Student: The target is an acylphosphatase from Verrucomicrobiota: MNRKELRIIYIGSVQGVGFRWTVKRLSCGYEVVGTIRNLPDGTVELVVQGKQSELEEFAQAIRDSGLGPHIRDEQISWSPIPQSSEEGWHEKCYKTFEIV

The starting binder is this antibody Fv: VH: EVQLVESGAEVKKPGASVKVSCKASGYTFTGNFMHWVRQAPGQRLEWMGWIRPRSGKPKYSQKFQDRVTITRDTSASTAYMELSSLRSEDTAIYYCARWDIELVESGNTPTPTLNSYWGQGTLVTVSS VL: QSALTQPASVSGSPGQSITISCTGTSSFDLDEDDVSWFQQHPGKAPKLMLYDTSKRPSGVSSRFSGSKSGNTASLTISGLQAEDEADYYCSSLDSDNEYVFGGGTKLTVL

Backbone model:
Amino acid sequence: MNRKELRIIYIGSVQGVGFRWTVKRLSCGYEVVGTIRNLPDGTVELVVQGKQSELEEFAQAIRDSGLGPHIRDEQISWSPIPQSSEEGWHEKCYKTFEIV
Amino acid sequence: EVQLVESGAEVKKPGASVKVSCKASGYTFTGNFMHWVRQAPGQRLEWMGWIRPRSGKPKYSQKFQDRVTITRDTSASTAYMELSSLRSEDTAIYYCARWDIELVESGNTPTPTLNSYWGQGTLVTVSS
Amino acid sequence: QSALTQPASVSGSPGQSITISCTGTSSFDLDEDDVSWFQQHPGKAPKLMLYDTSKRPSGVSSRFSGSKSGNTASLTISGLQAEDEADYYCSSLDSDNEYVFGGGTKLTVL
């Protein structure tokens, strides 16, 4: 199992539209853990870890949601994670994702 | 308008299989999960599983995982649930459902809400 | 064996307020979880009335409200009306992220 970290900066009309709540709720259907936060410059930062296929599907789910029209651009970066941090993600969905 | 239309009622013998279809319209089929929930006469609702329509990846309830297969055909905007090795206790109404996050304009501020959409239900009767 | 326990029935008169409870069993801790509530009229599919314990979908009357205290969630219907007569189910996710429904409560309006 090869886990990655995905970081996305969402640019657009993304603050004040329930972006963070929506992303946290969408995460319930995916085997991911991470954080979502507003940045002072008006953007939203997602930092999320999991299998690359799960991260790609999760990011696509965000674009496919009602948030999609609010996203003008995404700044995407990927990082590898040591294999020892790939251990189980079997907690209830709302406990594995944080709004910061 | 979001609409989920299921296939017609079925009568089956024990040991057979049934495949129920759920055709979706009025939204982007690939954007959200399709759930399957059943209800035996006089019993509670039971969640059977879901499918991610874009990837086709399912999740099954532990109770049903040995007998249920959930699939979809994206070109037809249709999800399917197949239950094999039918028993009399599988007699139930089978629902497809979505629980969609929608942004609703409340005044001038978009607000996310959760809404549910359900098929009309498909009665499957298993009798010997 | 049910993870969520509801009373089998409750009743009230038109105009009154009633409350339906949903309690996690010893193996199911609702304290840190959100609860959904579904209304089901005979012969009809369920309808989502509340999610995230207290939030209403679009088009659901403000007469429906929800709360949670400890391991018990509550659905309150104020200004009870005849059309509120239905079965009500609570729902939450278990530790495997599978959806679980309570046994249901039949509401009778007298």

How does it sit?

Tutor: Every structure and outcome here is a computer prediction, untested by experiment. Numbering runs sequentially along each chain. Heavy-chain CDR-H3 covers the target's Trp21, Thr22, Arg25 and Leu26 and reaches neighboring loops. Heavy-chain Phe33 lies against target Gly29 and Tyr30, while basic CDR-H2 residues pair with target Glu54, Glu57 and Asp64. The light chain meets target Trp21, Arg25 and the stretch around Lys92.

Student: In which direction do heavy-chain R54I and light-chain F28W/E32D/D52F together push binding?

Tutor: Sharply downward, by prediction. Heavy-chain Arg54 forms a salt bridge with target Asp64, and light-chain Asp52 forms one with Arg25 while hydrogen-bonding to Trp21. Hydrophobic replacements can do neither, and no reliable pose emerges. The other two positions only graze the target, though no single mutation can be blamed.

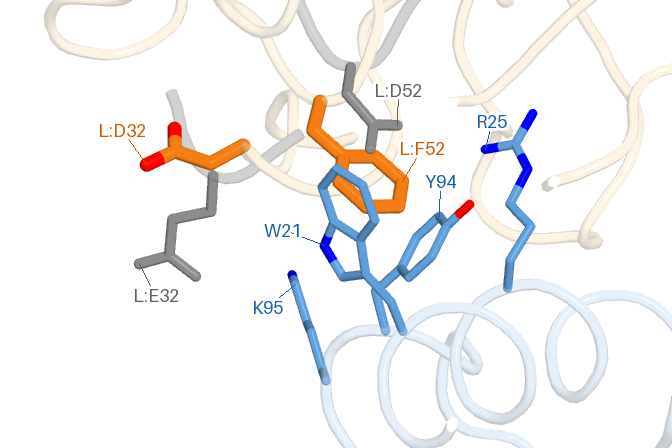
Light-chain D52F and E32D are shown with target Trp21, Arg25, Tyr94 and Lys95, with old side chains gray, new ones orange and target residues blue. Throughout, dashed lines are the polar contacts of just the one model drawn; a bond that most other predictions lack is treated as absent in the text.

Student: Is heavy-chain G31Y an upgrade?

Tutor: More of a sidegrade in predicted binding. This CDR-H1 glycine hardly reaches target Asp64. Tyrosine rests against it, but the added contact brings no evident benefit.

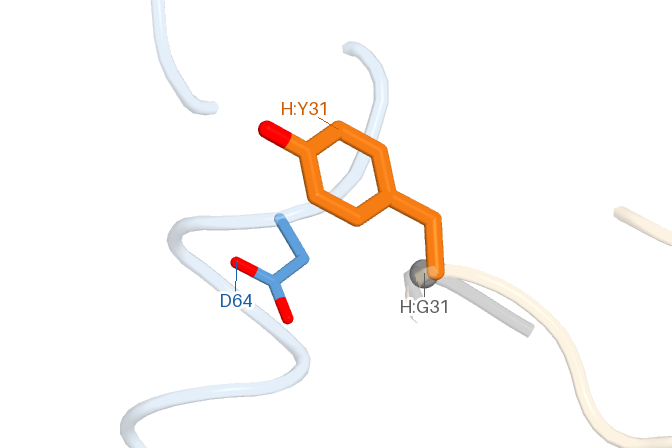
Heavy-chain G31Y is shown beside target Asp64.

Student: I'm tempted to drop heavy-chain R52Y from the panel. Would that mean missing a better binder?

Tutor: No, drop it; predicted binding collapses. Arg52 in CDR-H2 bridges to target Glu54 and Glu57, hydrogen-bonds to the Gly29 backbone and leans on Tyr30. With tyrosine there is no trustworthy pose, probably because a neutral ring cannot serve that pair of acids.

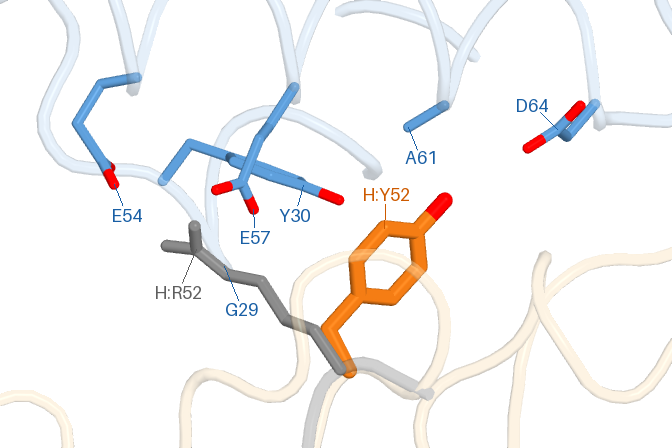
Heavy-chain R52Y is laid onto the earlier pose near target Gly29, Tyr30, Glu54 and Glu57.

Student: What's the likely effect of heavy-chain F33V?

Tutor: Likely a large loss in binding. The CDR-H1 phenylalanine covers target Gly29 and Tyr30, whereas valine just brushes Gly29. Glycine leaves its backbone exposed for a flat ring to lie on, and valine seems too short to substitute.

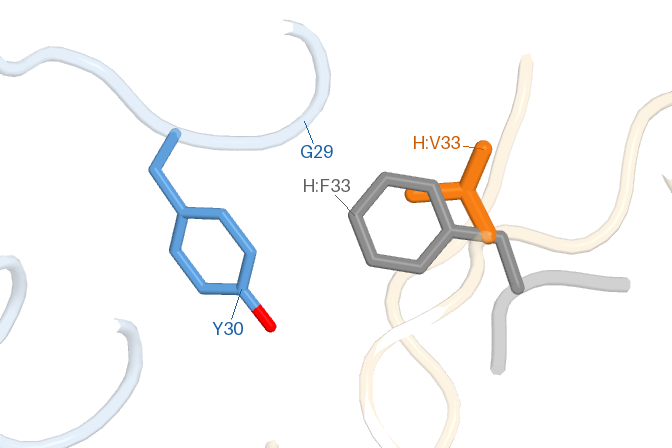
Heavy-chain F33V is shown with target Gly29 and Tyr30.

Student: In which direction does heavy-chain F33Y push binding?

Tutor: Steeply downward in the prediction. Tyrosine keeps both ring contacts and adds hydrogen bonds to the target backbone at Leu26 and Gly29, so the contacts don't explain the loss. Perhaps the site fits phenylalanine too closely to bury a hydroxyl without cost.

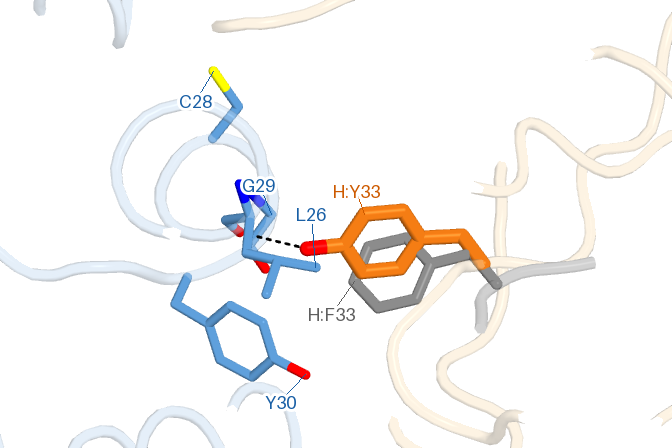
Heavy-chain F33Y is shown with target Leu26, Cys28, Gly29 and Tyr30.

Student: Is heavy-chain L103F an upgrade?

Tutor: Yes, a predicted upgrade, and it becomes the current lead. In CDR-H3, leucine touches target Gly66 and Leu67; phenylalanine keeps both and reaches Thr22. The larger ring plausibly fills the space between that helix and loop better. Nearby, heavy-chain Thr109 takes over from Pro110 against target Val17.

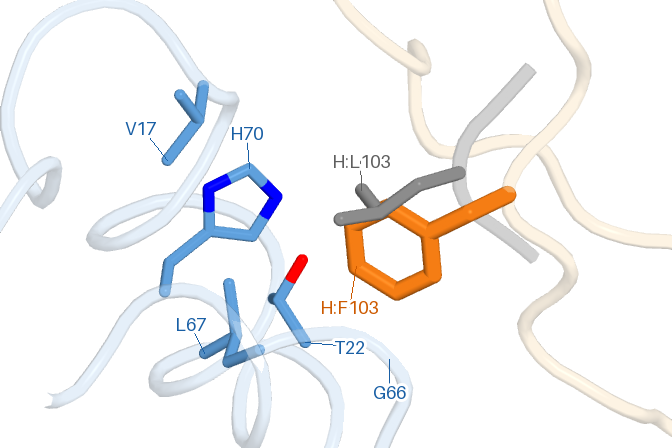
Heavy-chain L103F is shown among target Val17, Thr22, Gly66, Leu67 and His70.

Student: Would dropping heavy-chain P110Y mean missing a better binder?

Tutor: No, it is expected to bind about as well as the current lead. The CDR-H3 proline only skims target Val17 and His70. Tyrosine presses on both and hydrogen-bonds to the Gly66 backbone, but heavy-chain Thr109 loses Val17. The gains may be offset, or this edge may contribute little.

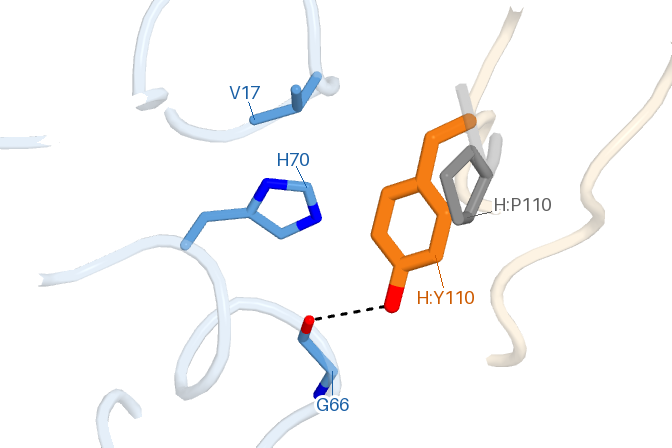
Heavy-chain P110Y is shown with target Val17, Gly66 and His70.

Student: What's the likely effect of light-chain D94I?

Tutor: Likely a loss in binding. The CDR-L3 aspartate has only a glancing contact with target Lys92, and isoleucine has no lasting one. Light-chain Leu93 and Asn97 lose hydrogen bonds involving target Lys92 and Cys93, and heavy-chain Arg54 leaves Gln60. The aspartate may help shape its loop or attract the lysine from a distance.

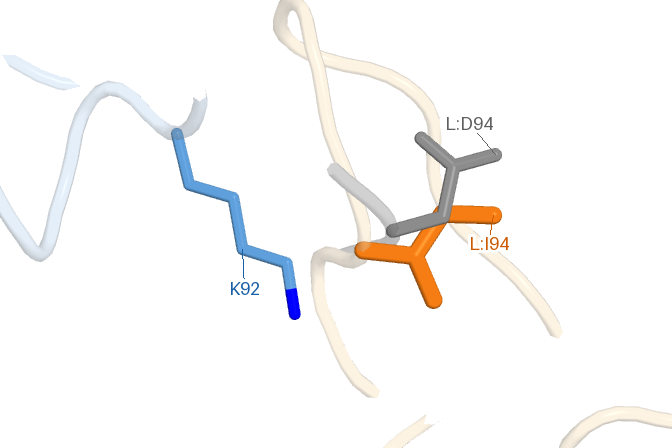
Light-chain D94I is shown near target Lys92.

Student: In which direction do heavy-chain R54L/T113I and light-chain D29N/D94L push binding?

Tutor: Downward, according to the prediction. Heavy-chain Leu54 gives up arginine's salt bridge to target Asp64 and its contact with Gln60, while Ile113 grazes Trp21 as threonine does. Both light-chain replacements lose faint contacts with Lys92, and the same two CDR-L3 hydrogen bonds vanish. The lost charges are plausible causes, but their effects can't be separated here.

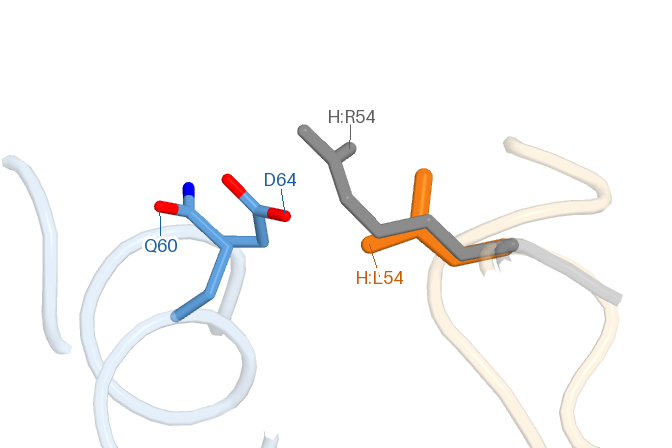
Heavy-chain R54L is shown with target Gln60 and Asp64.

Student: Is heavy-chain G31N/D100A/S106E with light-chain D29I an upgrade?

Tutor: Yes, predicted binding improves, and all four join Phe103 in the current lead. Unlike glycine, heavy-chain Asn31 sits against target Asp64 and hydrogen-bonds to its backbone. Heavy-chain positions 100 and 106, in CDR-H3, have no persistent target contact before or after, and light-chain Ile29 loses a slight touch on Lys92.

Light-chain Asn97 gains a hydrogen bond to the target's Cys28 backbone. The CDR-L3 bonds to Lys92 and Cys93 disappear here too, so they are evidently dispensable in this setting. No one mutation can take the credit.

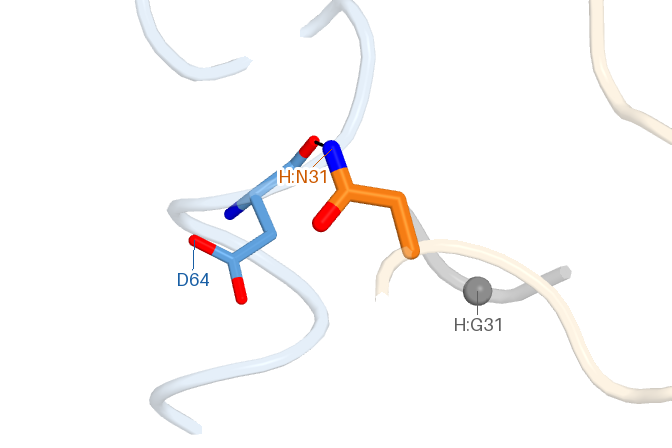
Heavy-chain G31N is shown at target Asp64, with the old binder laid onto the new pose.

Student: I'm tempted to drop heavy-chain F33A/K57L/F103R with light-chain D52T. Would I miss a better binder?

Tutor: No, predicted binding falls drastically, and no dependable pose remains. The heavy chain gives up the ring on target Gly29 and Tyr30, the salt bridge to Glu54, and the ring against Thr22, Gly66 and Leu67. The light chain loses the charge facing Arg25. Any of these could contribute.

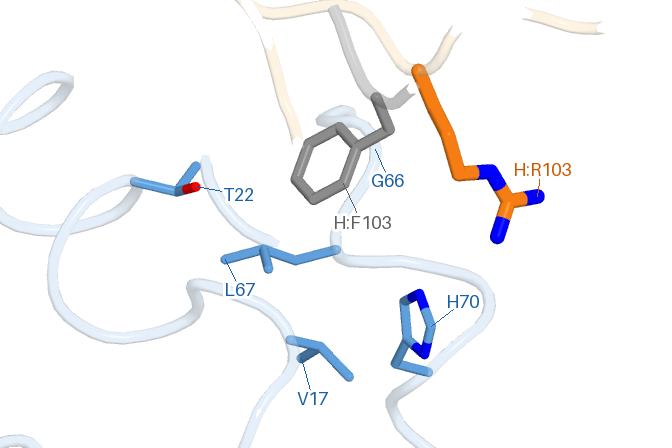
Heavy-chain F103R is laid onto the earlier pose among target Val17, Thr22, Gly66, Leu67 and His70.

Student: What's the likely effect of heavy-chain T109G?

Tutor: Likely no real change in binding. Threonine rests on target Val17, and glycine lets go of it, suggesting that this CDR-H3 contact carries little weight.

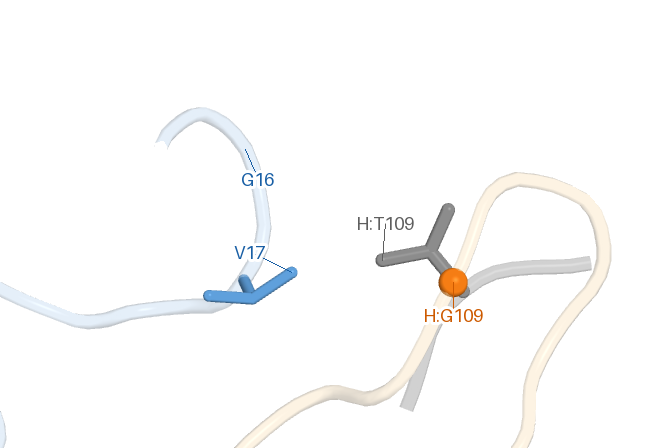
Heavy-chain T109G is shown near target Gly16 and Val17.

Student: In which direction does light-chain Y51R push binding?

Tutor: The prediction points downward. This framework tyrosine lies against target Trp21. Arginine does too, and light-chain Asp52 gains contact with that ring, but heavy-chain Leu114 loses Arg25 and Thr109 loses Val17. An aromatic side chain may support CDR-H3 better, and a positive charge near target Arg25 may be unwelcome.

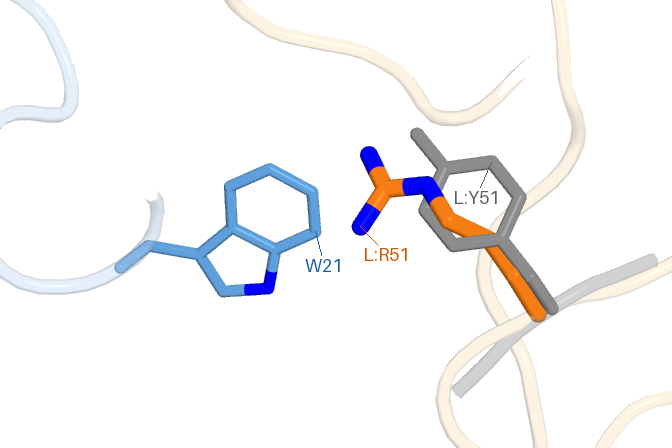
Light-chain Y51R is shown against target Trp21.

Student: Is heavy-chain W50F/I101L with light-chain Y51I/K55R an upgrade?

Tutor: No, a major predicted downgrade. Heavy-chain Phe50 keeps tryptophan's contact with target Gly29, and Leu101 keeps Trp21, Arg25 and Leu26 but loses Thr22. Light-chain Ile51 still meets Trp21, which Arg55 contacts more fully than lysine does. Elsewhere, heavy-chain Leu114 leaves Arg25 and light-chain Asn97 loses its bond to Cys28. Small changes in shape may add up, though none is isolated.

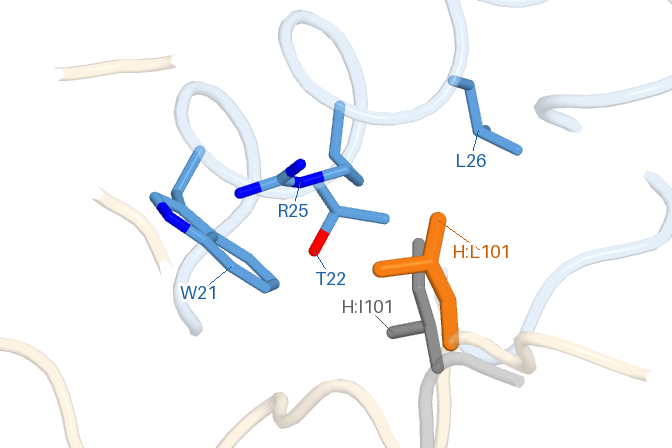
Heavy-chain I101L is shown with target Trp21, Thr22, Arg25 and Leu26.

Student: If I drop heavy-chain N31Y, do I miss a better binder?

Tutor: No, its modelled binding is about the same. Tyrosine stays against target Asp64 but lacks the backbone hydrogen bond. Since tyrosine also matches glycine in the starting design, this position looks tolerant, and that bond is a doubtful explanation for the four-mutation gain.

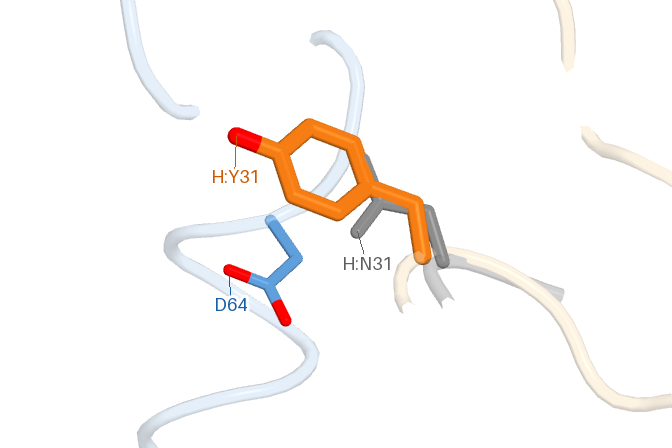
Heavy-chain N31Y is shown beside target Asp64.

Student: What's the likely effect of heavy-chain T113N?

Tutor: Likely little change in binding. The CDR-H3 threonine scarcely meets target Trp21, and asparagine makes no sustained contact, so there seems little to lose.

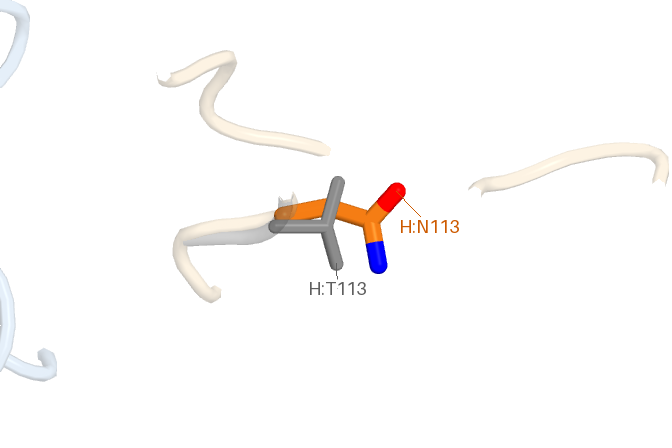
Heavy-chain T113N is shown with no target residue close enough to draw.

Student: In which direction does heavy-chain R52I push binding?

Tutor: Far downward, as computed. Isoleucine touches target Gly29 but loses arginine's salt bridges, hydrogen bond and Tyr30 contact. The pose shifts: heavy-chain Phe33 moves from Tyr30 toward Cys28, Trp50 leaves Gly29, and Asn31 loses its bond to Asp64. Heavy-chain Arg54 picks up Glu57, which doesn't make up the loss. Together with the tyrosine result, this suggests Arg52 holds the antibody in register.

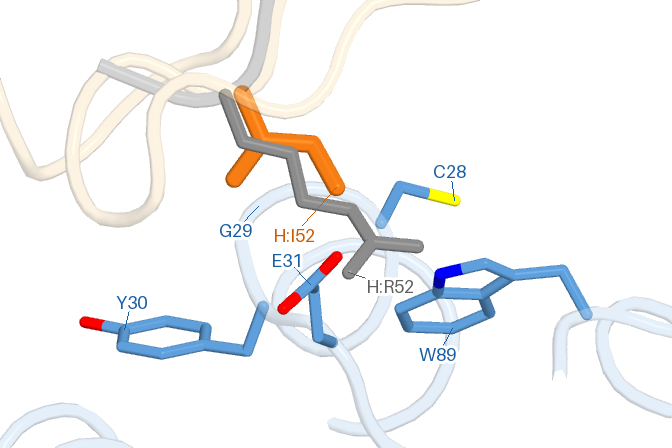
Heavy-chain R52I is shown near target Cys28, Gly29, Tyr30 and Glu31, with the old binder laid onto the new pose.

Student: Is heavy-chain F33N/R52Y with light-chain K55I/L93W an upgrade?

Tutor: No, a severe predicted downgrade. Heavy-chain Asn33 trades the ring contacts for a hydrogen bond to the target's Cys28 backbone, and Tyr52 lies on Tyr30 and Glu31 without salt bridges. Light-chain Ile55 loses a faint touch on Trp21, while Trp93 meets target Tyr94 in place of leucine's brush with Cys28. The antibody shifts, breaking heavy-chain Arg54's bridge to Asp64. Heavy-chain positions 33 and 52 are the natural suspects, since every single mutation at either is costly.

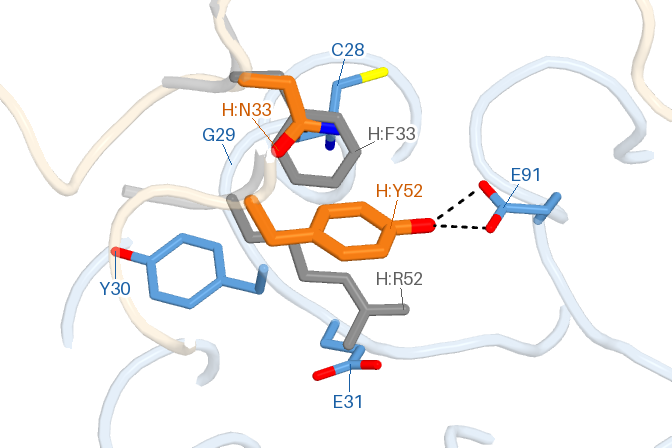
Heavy-chain R52Y and F33N are shown near target Cys28, Gly29, Tyr30 and Glu31, with the old binder laid onto the new pose.

Student: Which design comes out best overall?

Tutor: The current lead, carrying heavy-chain G31N/D100A/L103F/S106E and light-chain D29I. Its interface is confidently modelled, and it is predicted to bind better than the start: VH: EVQLVESGAEVKKPGASVKVSCKASGYTFTNNFMHWVRQAPGQRLEWMGWIRPRSGKPKYSQKFQDRVTITRDTSASTAYMELSSLRSEDTAIYYCARWAIEFVEEGNTPTPTLNSYWGQGTLVTVSS VL: QSALTQPASVSGSPGQSITISCTGTSSFILDEDDVSWFQQHPGKAPKLMLYDTSKRPSGVSSRFSGSKSGNTASLTISGLQAEDEADYYCSSLDSDNEYVFGGGTKLTVL

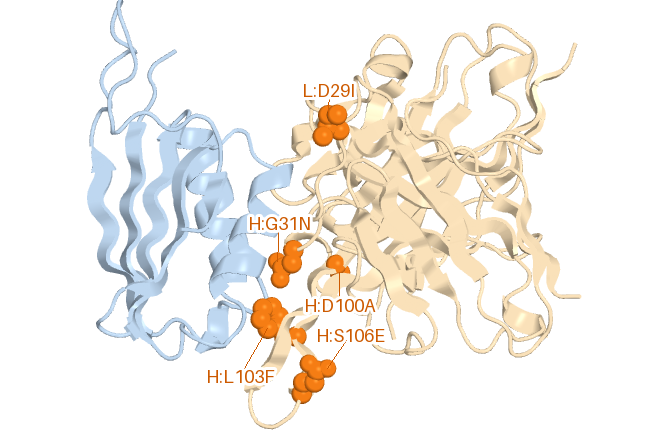
The whole final complex is shown with the target pale blue, the binder pale orange and side chains that differ from the start as orange spheres.

Student: So what does this target want from a binder?

Tutor: The predictions most clearly favor heavy-chain Arg52 facing target Glu54 and Glu57, and heavy-chain Phe33 lying over Gly29 and Tyr30. They prefer phenylalanine to leucine at heavy-chain 103, against target Thr22, Gly66 and Leu67. They also favor keeping light-chain Tyr51 against target Trp21, and light-chain Asp94 despite its slight contact.

With less certainty, since these change only in combinations, they favor heavy-chain Trp50 and Ile101 for hydrophobic packing, heavy-chain Arg54 and Lys57 opposite target Asp64 and Glu54, and light-chain Asp52 opposite Arg25. Heavy-chain positions 31, 109, 110 and 113 tolerate the single mutations tried.

Avoid neutralizing the central salt bridges, shrinking the ring at heavy-chain 33 or adding a hydroxyl to it, and assuming that extra contacts alone mean better predicted binding.